Reading a minibinder's interface with a DUF2147 domain-containing protein

The binder covers a patch of a DUF2147 domain-containing protein where a largely hydrophobic loop meets neighbouring strands bearing tyrosine and arginine side chains. Nothing here is measured in a lab: the structures and the outcomes are all computed predictions.

Target sequence: MKKIITSIAFMFVCAFAFAQEADDLVGVWEPGHGKARVKIDNIDGKYYGRIVWLKEPNDPETGKPKVDANNPDESMRNVPLRGYRMLKDFEYKGKGVWEEGTIYDPESGNTYSSVITMKDENTLDIRGYVGVKTFGRSDTWRRLKIK

Starting binder sequence: SPLSPDEELERLFRKYAGDEEGNILLGYAFLRVLADPRYANLTREQLERIARIYREFLSPEQYEALLELAREKGREDLVEALEAAR

Co-folded model of the target and the binder:
Amino acid sequence: MKKIITSIAFMFVCAFAFAQEADDLVGVWEPGHGKARVKIDNIDGKYYGRIVWLKEPNDPETGKPKVDANNPDESMRNVPLRGYRMLKDFEYKGKGVWEEGTIYDPESGNTYSSVITMKDENTLDIRGYVGVKTFGRSDTWRRLKIK
Amino acid sequence: SPLSPDEELERLFRKYAGDEEGNILLGYAFLRVLADPRYANLTREQLERIARIYREFLSPEQYEALLELAREKGREDLVEALEAAR
């Protein structure tokens, strides 16, 4: 009885620490190109990133906010890029690695499988890939500190 | 000129192998072999050619990942060719 209760309490403490590590991904990040800022949030135990800032927020030809014009789904082509969830469904796997998610590139209209690796407190390696991880490209994202 | 699926695949790999910008295109070519109807009824000779292309251009890690995915997708014809070319 006492050993079972102690084991259950230990499991809850470990799960809590694991969840705390997973939330290290939460924050505002800037991709290597510097043209966007992405806010990553935990939604029901999975991680999602939405565009919160664009260096060039308006289409230079129309003067209106940029939209997801290259989306393969025509019904989505008038959805604003600002606020768009381009990182979806990431799950923490331990040791600073989030997997099982996708990254959407609005310039190409392509969605890639993705893995995120925390390199340090302020640096992510984000890899987008097709099929297997080695058929992919990586980018370094840097955390933005408020103030 | 028209190329057979295995010839088309070889051309893509020779053009883009070692090119980080073309690496994604090779990934799409890889998935196409598993799922595209054009690759569903290849001859043994064509499958062996595809396996040799993969052996030549993929790292051992990439090759084993491909083999595992082909097994998961139930492509026994491709699995046999890939195992033979290991």

The binder is a helical chain of 86 residues. All substitutions are in the binder, and every residue numbered above 100 belongs to the target. Each variant is compared with the baseline, the best design up to that point.

In helix 2, Gly27 grazes the target's Val130 and Phe135, and Tyr28 rests on Val130. Does predicted binding survive p.Gly27Pro and p.Tyr28Phe intact?

Prediction: No, it weakens greatly. The variant has no reliable placement on the target. Proline lacks a backbone amide hydrogen and may distort the helix, though the loss of the tyrosine hydroxyl could also contribute.

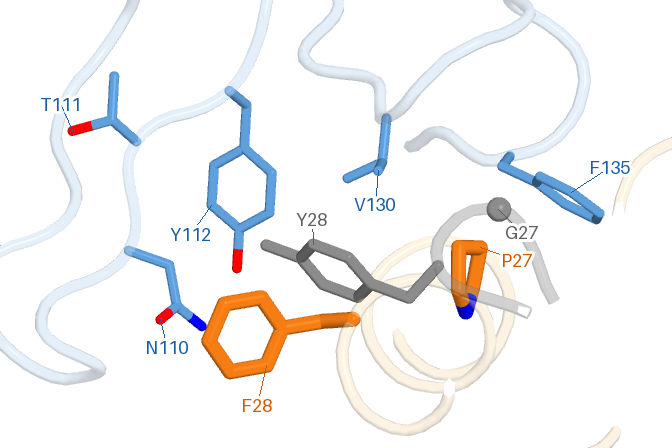
Substitutions p.Gly27Pro and p.Tyr28Phe near Tyr112, Val130 and Phe135, with old side chains gray, new ones orange and target residues blue. Throughout, dashed lines are the polar contacts of just the one model drawn; the text follows the consensus of the predictions, so the two can differ.

Phe30 in helix 2 covers the target's Gly131, Val132 and Phe135, while Gln62 in helix 4 hydrogen-bonds to Thr134. Rank p.Phe30Leu with p.Gln62Lys against the baseline: which is expected to bind more strongly?

Prediction: The baseline, by far. No dependable complex emerges. Leucine may cover the loop less fully than a flat ring, and lysine may suit Thr134 less well than a neutral amide.

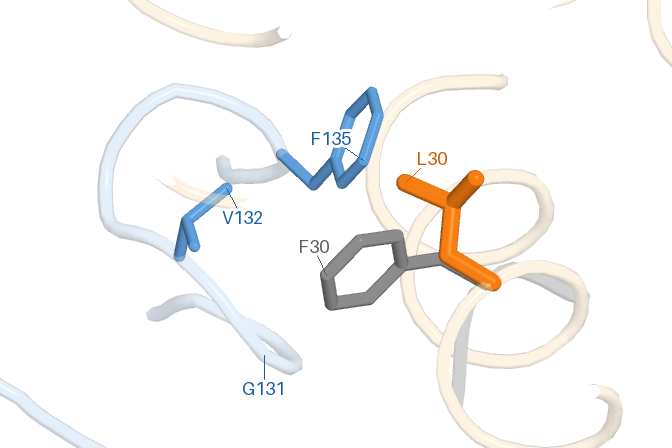
Substitution p.Phe30Leu, overlaid on the earlier pose, beside target Gly131, Val132 and Phe135.

Leu66 and Leu69, in helix 4, make no consistent contact with the target. What do p.Leu66Val and p.Leu69Ala do to modelled binding?

Prediction: They strengthen it greatly, and both enter the baseline. Val66 now sits against Phe135, and Ala69 brushes Val132. Smaller side chains may let the helix settle closer to the target loop, although neither substitution can be credited alone.

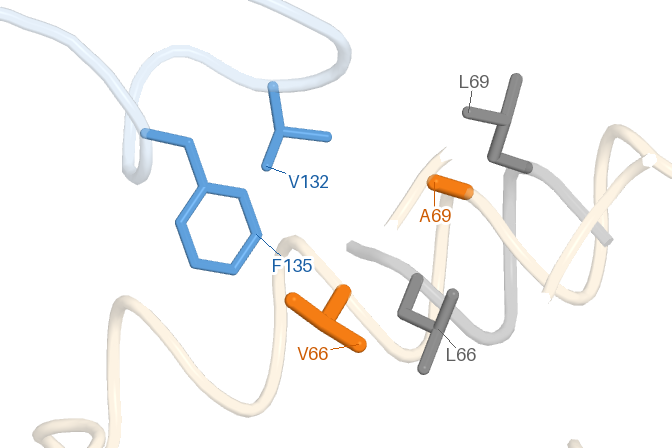
Substitutions p.Leu66Val and p.Leu69Ala beside target Val132 and Phe135.

Gly27 lies just within reach of Val130 and Phe135, and Phe30 spans Gly131, Val132 and Phe135. Which bin fits p.Gly27Val with p.Phe30Met: stronger binder, weaker binder, or no change?

Prediction: Much weaker binder. Its position on the target is uncertain. A branched valine may crowd the loop where glycine leaves room, and flexible methionine may be a poor replacement for the ring.

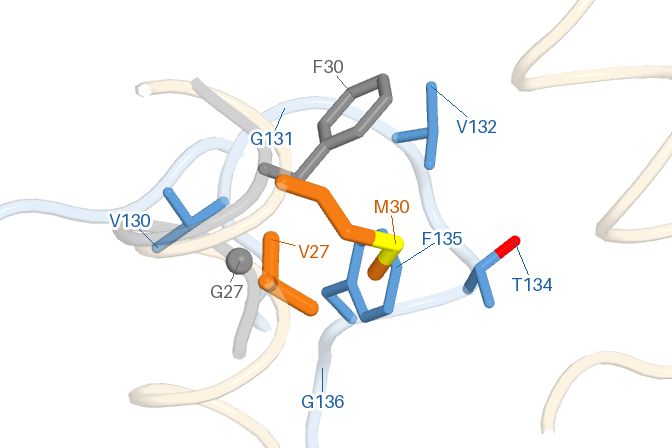
Substitutions p.Gly27Val and p.Phe30Met, overlaid on the earlier pose, near target Val130, Gly131, Val132 and Phe135.

Leu26 in helix 2 touches Phe135, which Phe30 contacts along with Gly131 and Val132. Is the variant with p.Leu26Ile and p.Phe30Tyr a poorer predicted binder than the baseline?

Prediction: No, an equivalent binder, and the baseline stays. Both new residues keep the same partners. Isoleucine preserves hydrophobic bulk and tyrosine preserves the aromatic ring, which is probably what this loop needs.

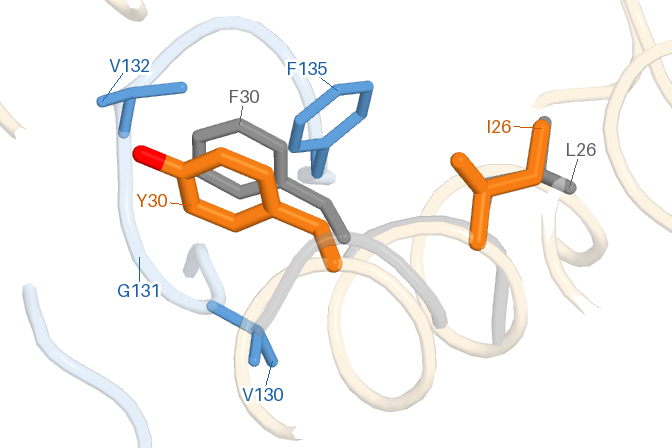
Substitutions p.Leu26Ile and p.Phe30Tyr beside target Gly131, Val132 and Phe135.

Glu21 in helix 2 forms a salt bridge with the target's Arg137, and Tyr28 leans on Val130. Is computed binding lower or higher after p.Glu21Gln and p.Tyr28Met?

Prediction: Much lower. Gln21 hydrogen-bonds to Arg137, and Met28 only skims Asn110 and Val130, while the binder's Asn23 gains packing against Gly136. Losing the charge pair, the ring's broad contact, or both could explain the drop.

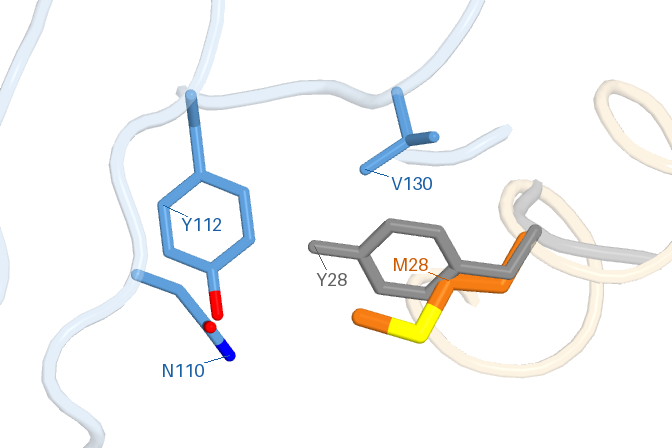
Substitution p.Tyr28Met beside target Asn110, Tyr112 and Val130.

Ile24 in helix 2 nestles among Tyr112, Val130, Gly136 and Arg137, and Leu26 meets Phe135. Does predicted binding survive p.Ile24Met and p.Leu26Trp intact?

Prediction: No, it weakens sharply. Met24 trades Arg137 for Tyr129, and Trp26 still touches Phe135. Elsewhere in the binder, Phe13 loses Phe135, and Asn23 loses its hydrogen bonds to the backbone of Thr134 and Gly136. The longer, bulkier side chains may push the loop out of alignment.

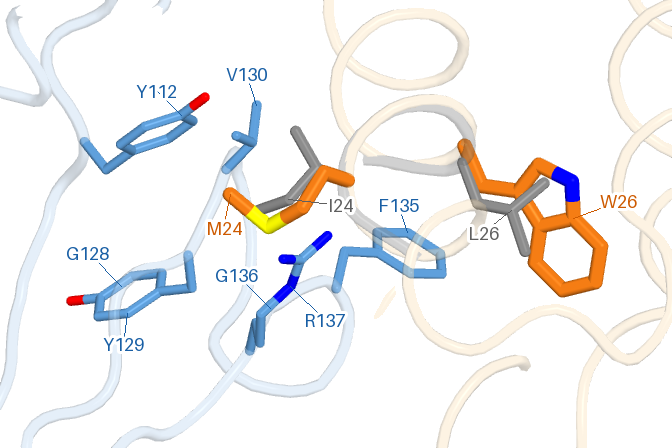
Substitutions p.Ile24Met and p.Leu26Trp among target Tyr112, Tyr129, Val130 and Phe135.

Phe30 lies across Gly131, Val132 and Phe135, and in this baseline Gln62 rests against Thr134. Rank p.Phe30Glu with p.Gln62Phe against the baseline: which is expected to bind more strongly?

Prediction: The baseline, by a wide margin. The variant cannot be placed with confidence. Burying glutamate against a nonpolar loop is probably costly, and phenylalanine offers the hydroxyl of Thr134 no polar partner.

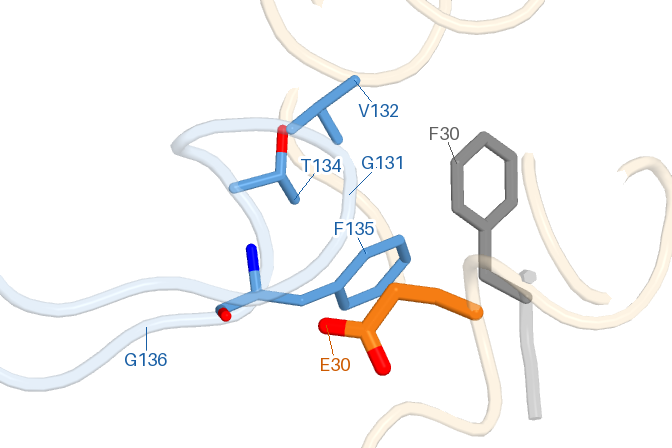
Substitution p.Phe30Glu, overlaid on the earlier pose, near target Gly131, Val132 and Phe135.

Ile24 contacts Tyr112, Val130, Gly136 and Arg137, while Leu31, further along helix 2, covers Val130 and Gly131. What do p.Ile24Val and p.Leu31Phe do to modelled binding?

Prediction: They weaken it severely. There is no trustworthy arrangement from which to read contacts. Valine may underfill one site or phenylalanine overfill the other, suggesting that hydrophobic character alone is not enough.

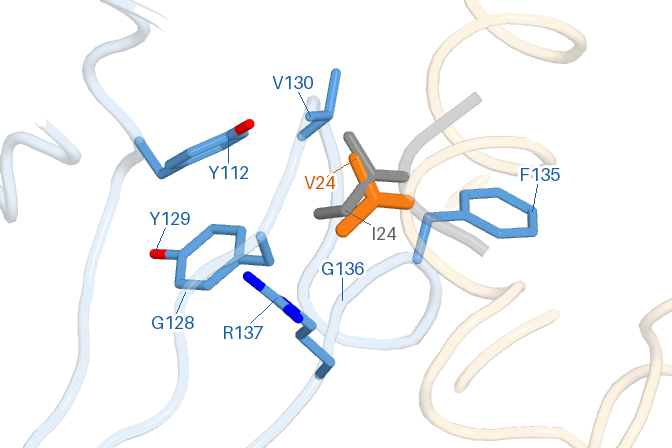
Substitution p.Ile24Val among target Tyr112, Val130, Gly136 and Arg137.

Ile24 and Tyr28 share Val130, with Ile24 also reaching Tyr112, Gly136 and Arg137. Where does p.Ile24His with p.Tyr28Phe belong: stronger binder, weaker binder, or no change?

Prediction: Weaker binder. His24 keeps only Tyr112 and Arg137, and Phe30 loses Gly131 and Val132. Phe28 adds Asn110 and Tyr112, and Gln62 gains a hydrogen bond to Thr134, but these apparently do not compensate. The more polar histidine may fit poorly where isoleucine meets Val130.

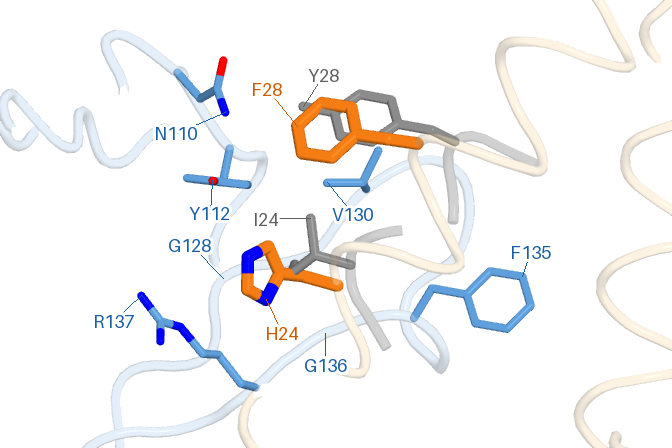
Substitutions p.Ile24His and p.Tyr28Phe near target Asn110, Tyr112, Val130 and Arg137.

In helix 4, Gln62 sits against Thr134, and Ala65 lightly touches Val132 and Thr134. Is the variant with p.Gln62Ser and p.Ala65Ser a poorer predicted binder than the baseline?

Prediction: No, it is a better binder and becomes the baseline. Ser62 both touches and hydrogen-bonds to Thr134, while Ser65 makes firmer contact with Val132. Short polar side chains seem to suit this edge of the loop, though their separate contributions are unknown.

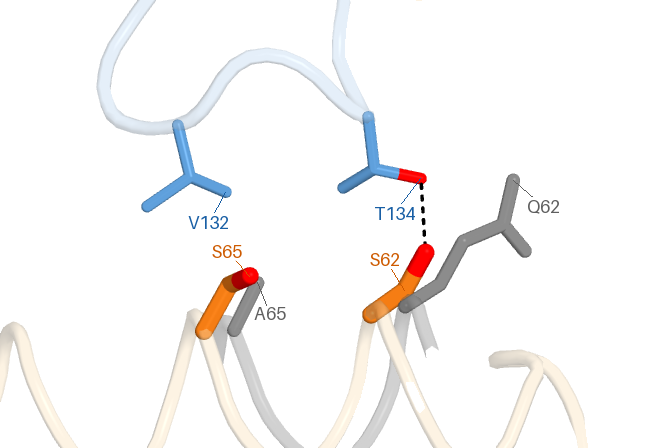
Substitutions p.Gln62Ser and p.Ala65Ser beside target Val132 and Thr134.

Glu20 in helix 2 lies against Arg137 and hydrogen-bonds to the backbone of Ser138, while Phe30 covers Gly131, Val132 and Phe135. Is computed binding lower or higher after p.Glu20Asn and p.Phe30Arg?

Prediction: Far lower. No convincing bound structure results. Asparagine may be too short to reach the strand, and arginine would bring a charge to the hydrophobic loop.

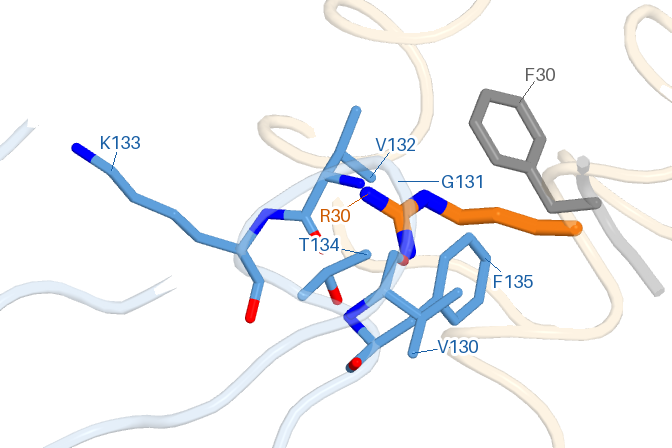
Substitution p.Phe30Arg, overlaid on the earlier pose, along the target loop from Val130 to Phe135.

Leu26 contacts Phe135, and Leu31 contacts Val130 and Gly131. Does predicted binding survive p.Leu26Val and p.Leu31Met intact?

Prediction: No, it weakens. Val26 still reaches Phe135, but Met31 keeps only Gly131, and the salt bridge from Glu21 to Arg137 disappears. The leucines probably match the loop's shape better, though the contacts do not explain why the bridge breaks.

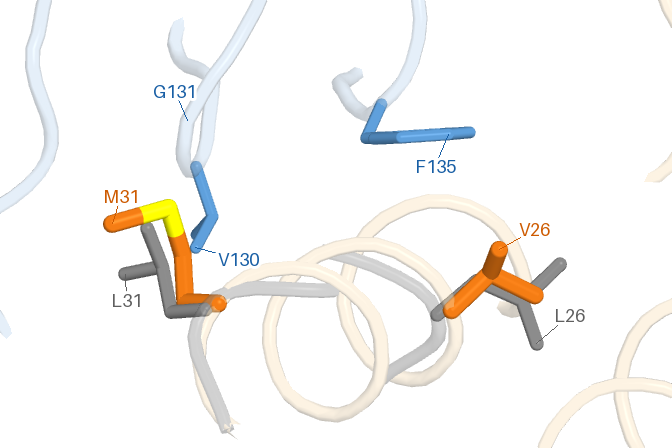
Substitutions p.Leu26Val and p.Leu31Met beside target Val130, Gly131 and Phe135.

Asn23 in helix 2 touches Phe135 and hydrogen-bonds to the backbone of Thr134 and Gly136, while Leu31 rests on Val130 and Gly131. Rank p.Asn23Leu with p.Leu31Tyr against the baseline: which is expected to bind more strongly?

Prediction: The baseline, by a long way. The variant finds no well-defined position. Leucine's side chain cannot form asparagine's hydrogen bonds, which may leave the target backbone unsatisfied, and tyrosine may be too large for its site.

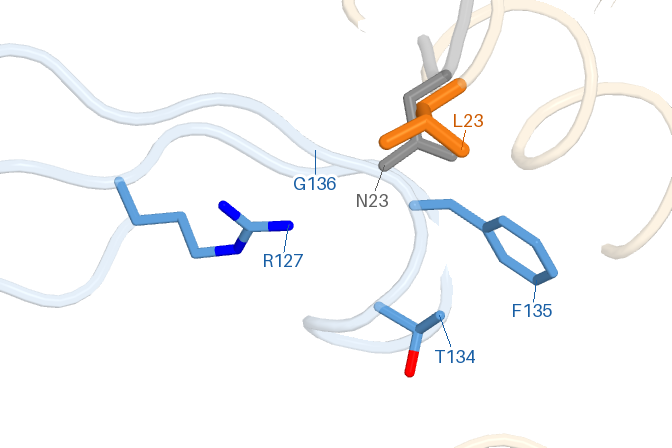
Substitution p.Asn23Leu near target Thr134, Phe135 and Gly136.

Phe13 in helix 1 meets the target's Phe135, and Ser62 hydrogen-bonds to Thr134. What do p.Phe13Ala and p.Ser62Glu do to modelled binding?

Prediction: They weaken it greatly. Glu62 keeps the Thr134 contacts and adds a hydrogen bond to its backbone, but Ala13 has no lasting contact. Phe30 also loses Gly131 and Val132, and Glu21 no longer packs against Arg137. The lost packing probably outweighs the extra bond.

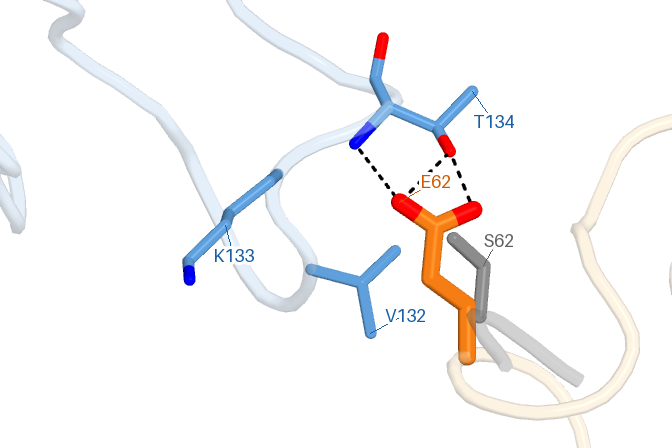
Substitution p.Ser62Glu, with the old binder overlaid on the new pose, beside target Val132, Lys133 and Thr134.

Glu20 touches Arg137 and bonds to the Ser138 backbone, and Tyr28 lies on Val130. Which bin takes p.Glu20Trp with p.Tyr28Gln: stronger binder, weaker binder, or no change?

Prediction: Much weaker binder. Trp20 keeps Arg137 but lacks the backbone bond, Gln28 scarcely reaches Val130, and Glu21 loses its packing against Arg137. Helix 2 may therefore be loosened at both the strand and the loop.

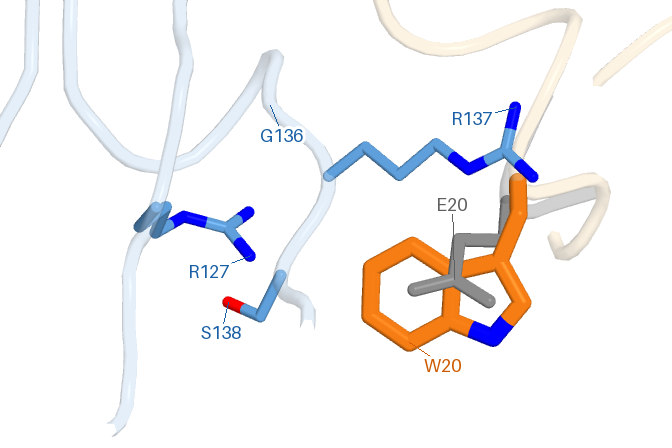
Substitution p.Glu20Trp near target Arg127, Arg137 and Ser138.

The best design overall carries p.Gln62Ser, p.Ala65Ser, p.Leu66Val and p.Leu69Ala. It is predicted to bind far better than the start, with a confidently modelled interface.

Final binder sequence: SPLSPDEELERLFRKYAGDEEGNILLGYAFLRVLADPRYANLTREQLERIARIYREFLSPESYESVLEAAREKGREDLVEALEAAR

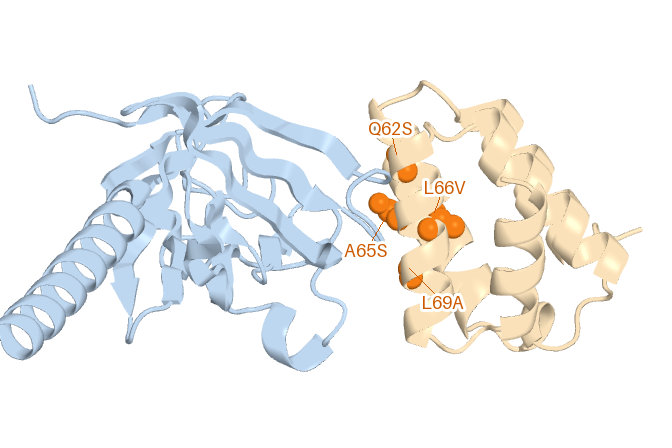
The final complex, with the target pale blue, the binder pale orange and side chains that differ from the start as orange spheres.

The predictions favor a binder that surrounds the target's Phe135 with hydrophobic side chains, here Phe13, Leu26, Phe30, Leu58 and Val66. Position 30 appears to need an aromatic ring, with tyrosine tolerated alongside Ile26. Around the target's Val130, the favored set is Ile24, Tyr28 and Leu31, with Gly27 leaving room. Helix 4 fares best with small residues at 62, 65, 66 and 69. Polar contacts complete the fit: Asn23 to the backbone of Thr134 and Gly136, Glu20 to the Ser138 backbone, Glu21 to Arg137, and Ser62 to Thr134.

Because every variant pairs two substitutions, these preferences remain inferences. With that limit, the predictions argue against charged or nonaromatic residues at 30, proline or valine at 27, rings at 31, tryptophan at 26, reshaping Ile24, removing the rings at 13 and 28, and giving up the polar contacts at 20, 21 and 23.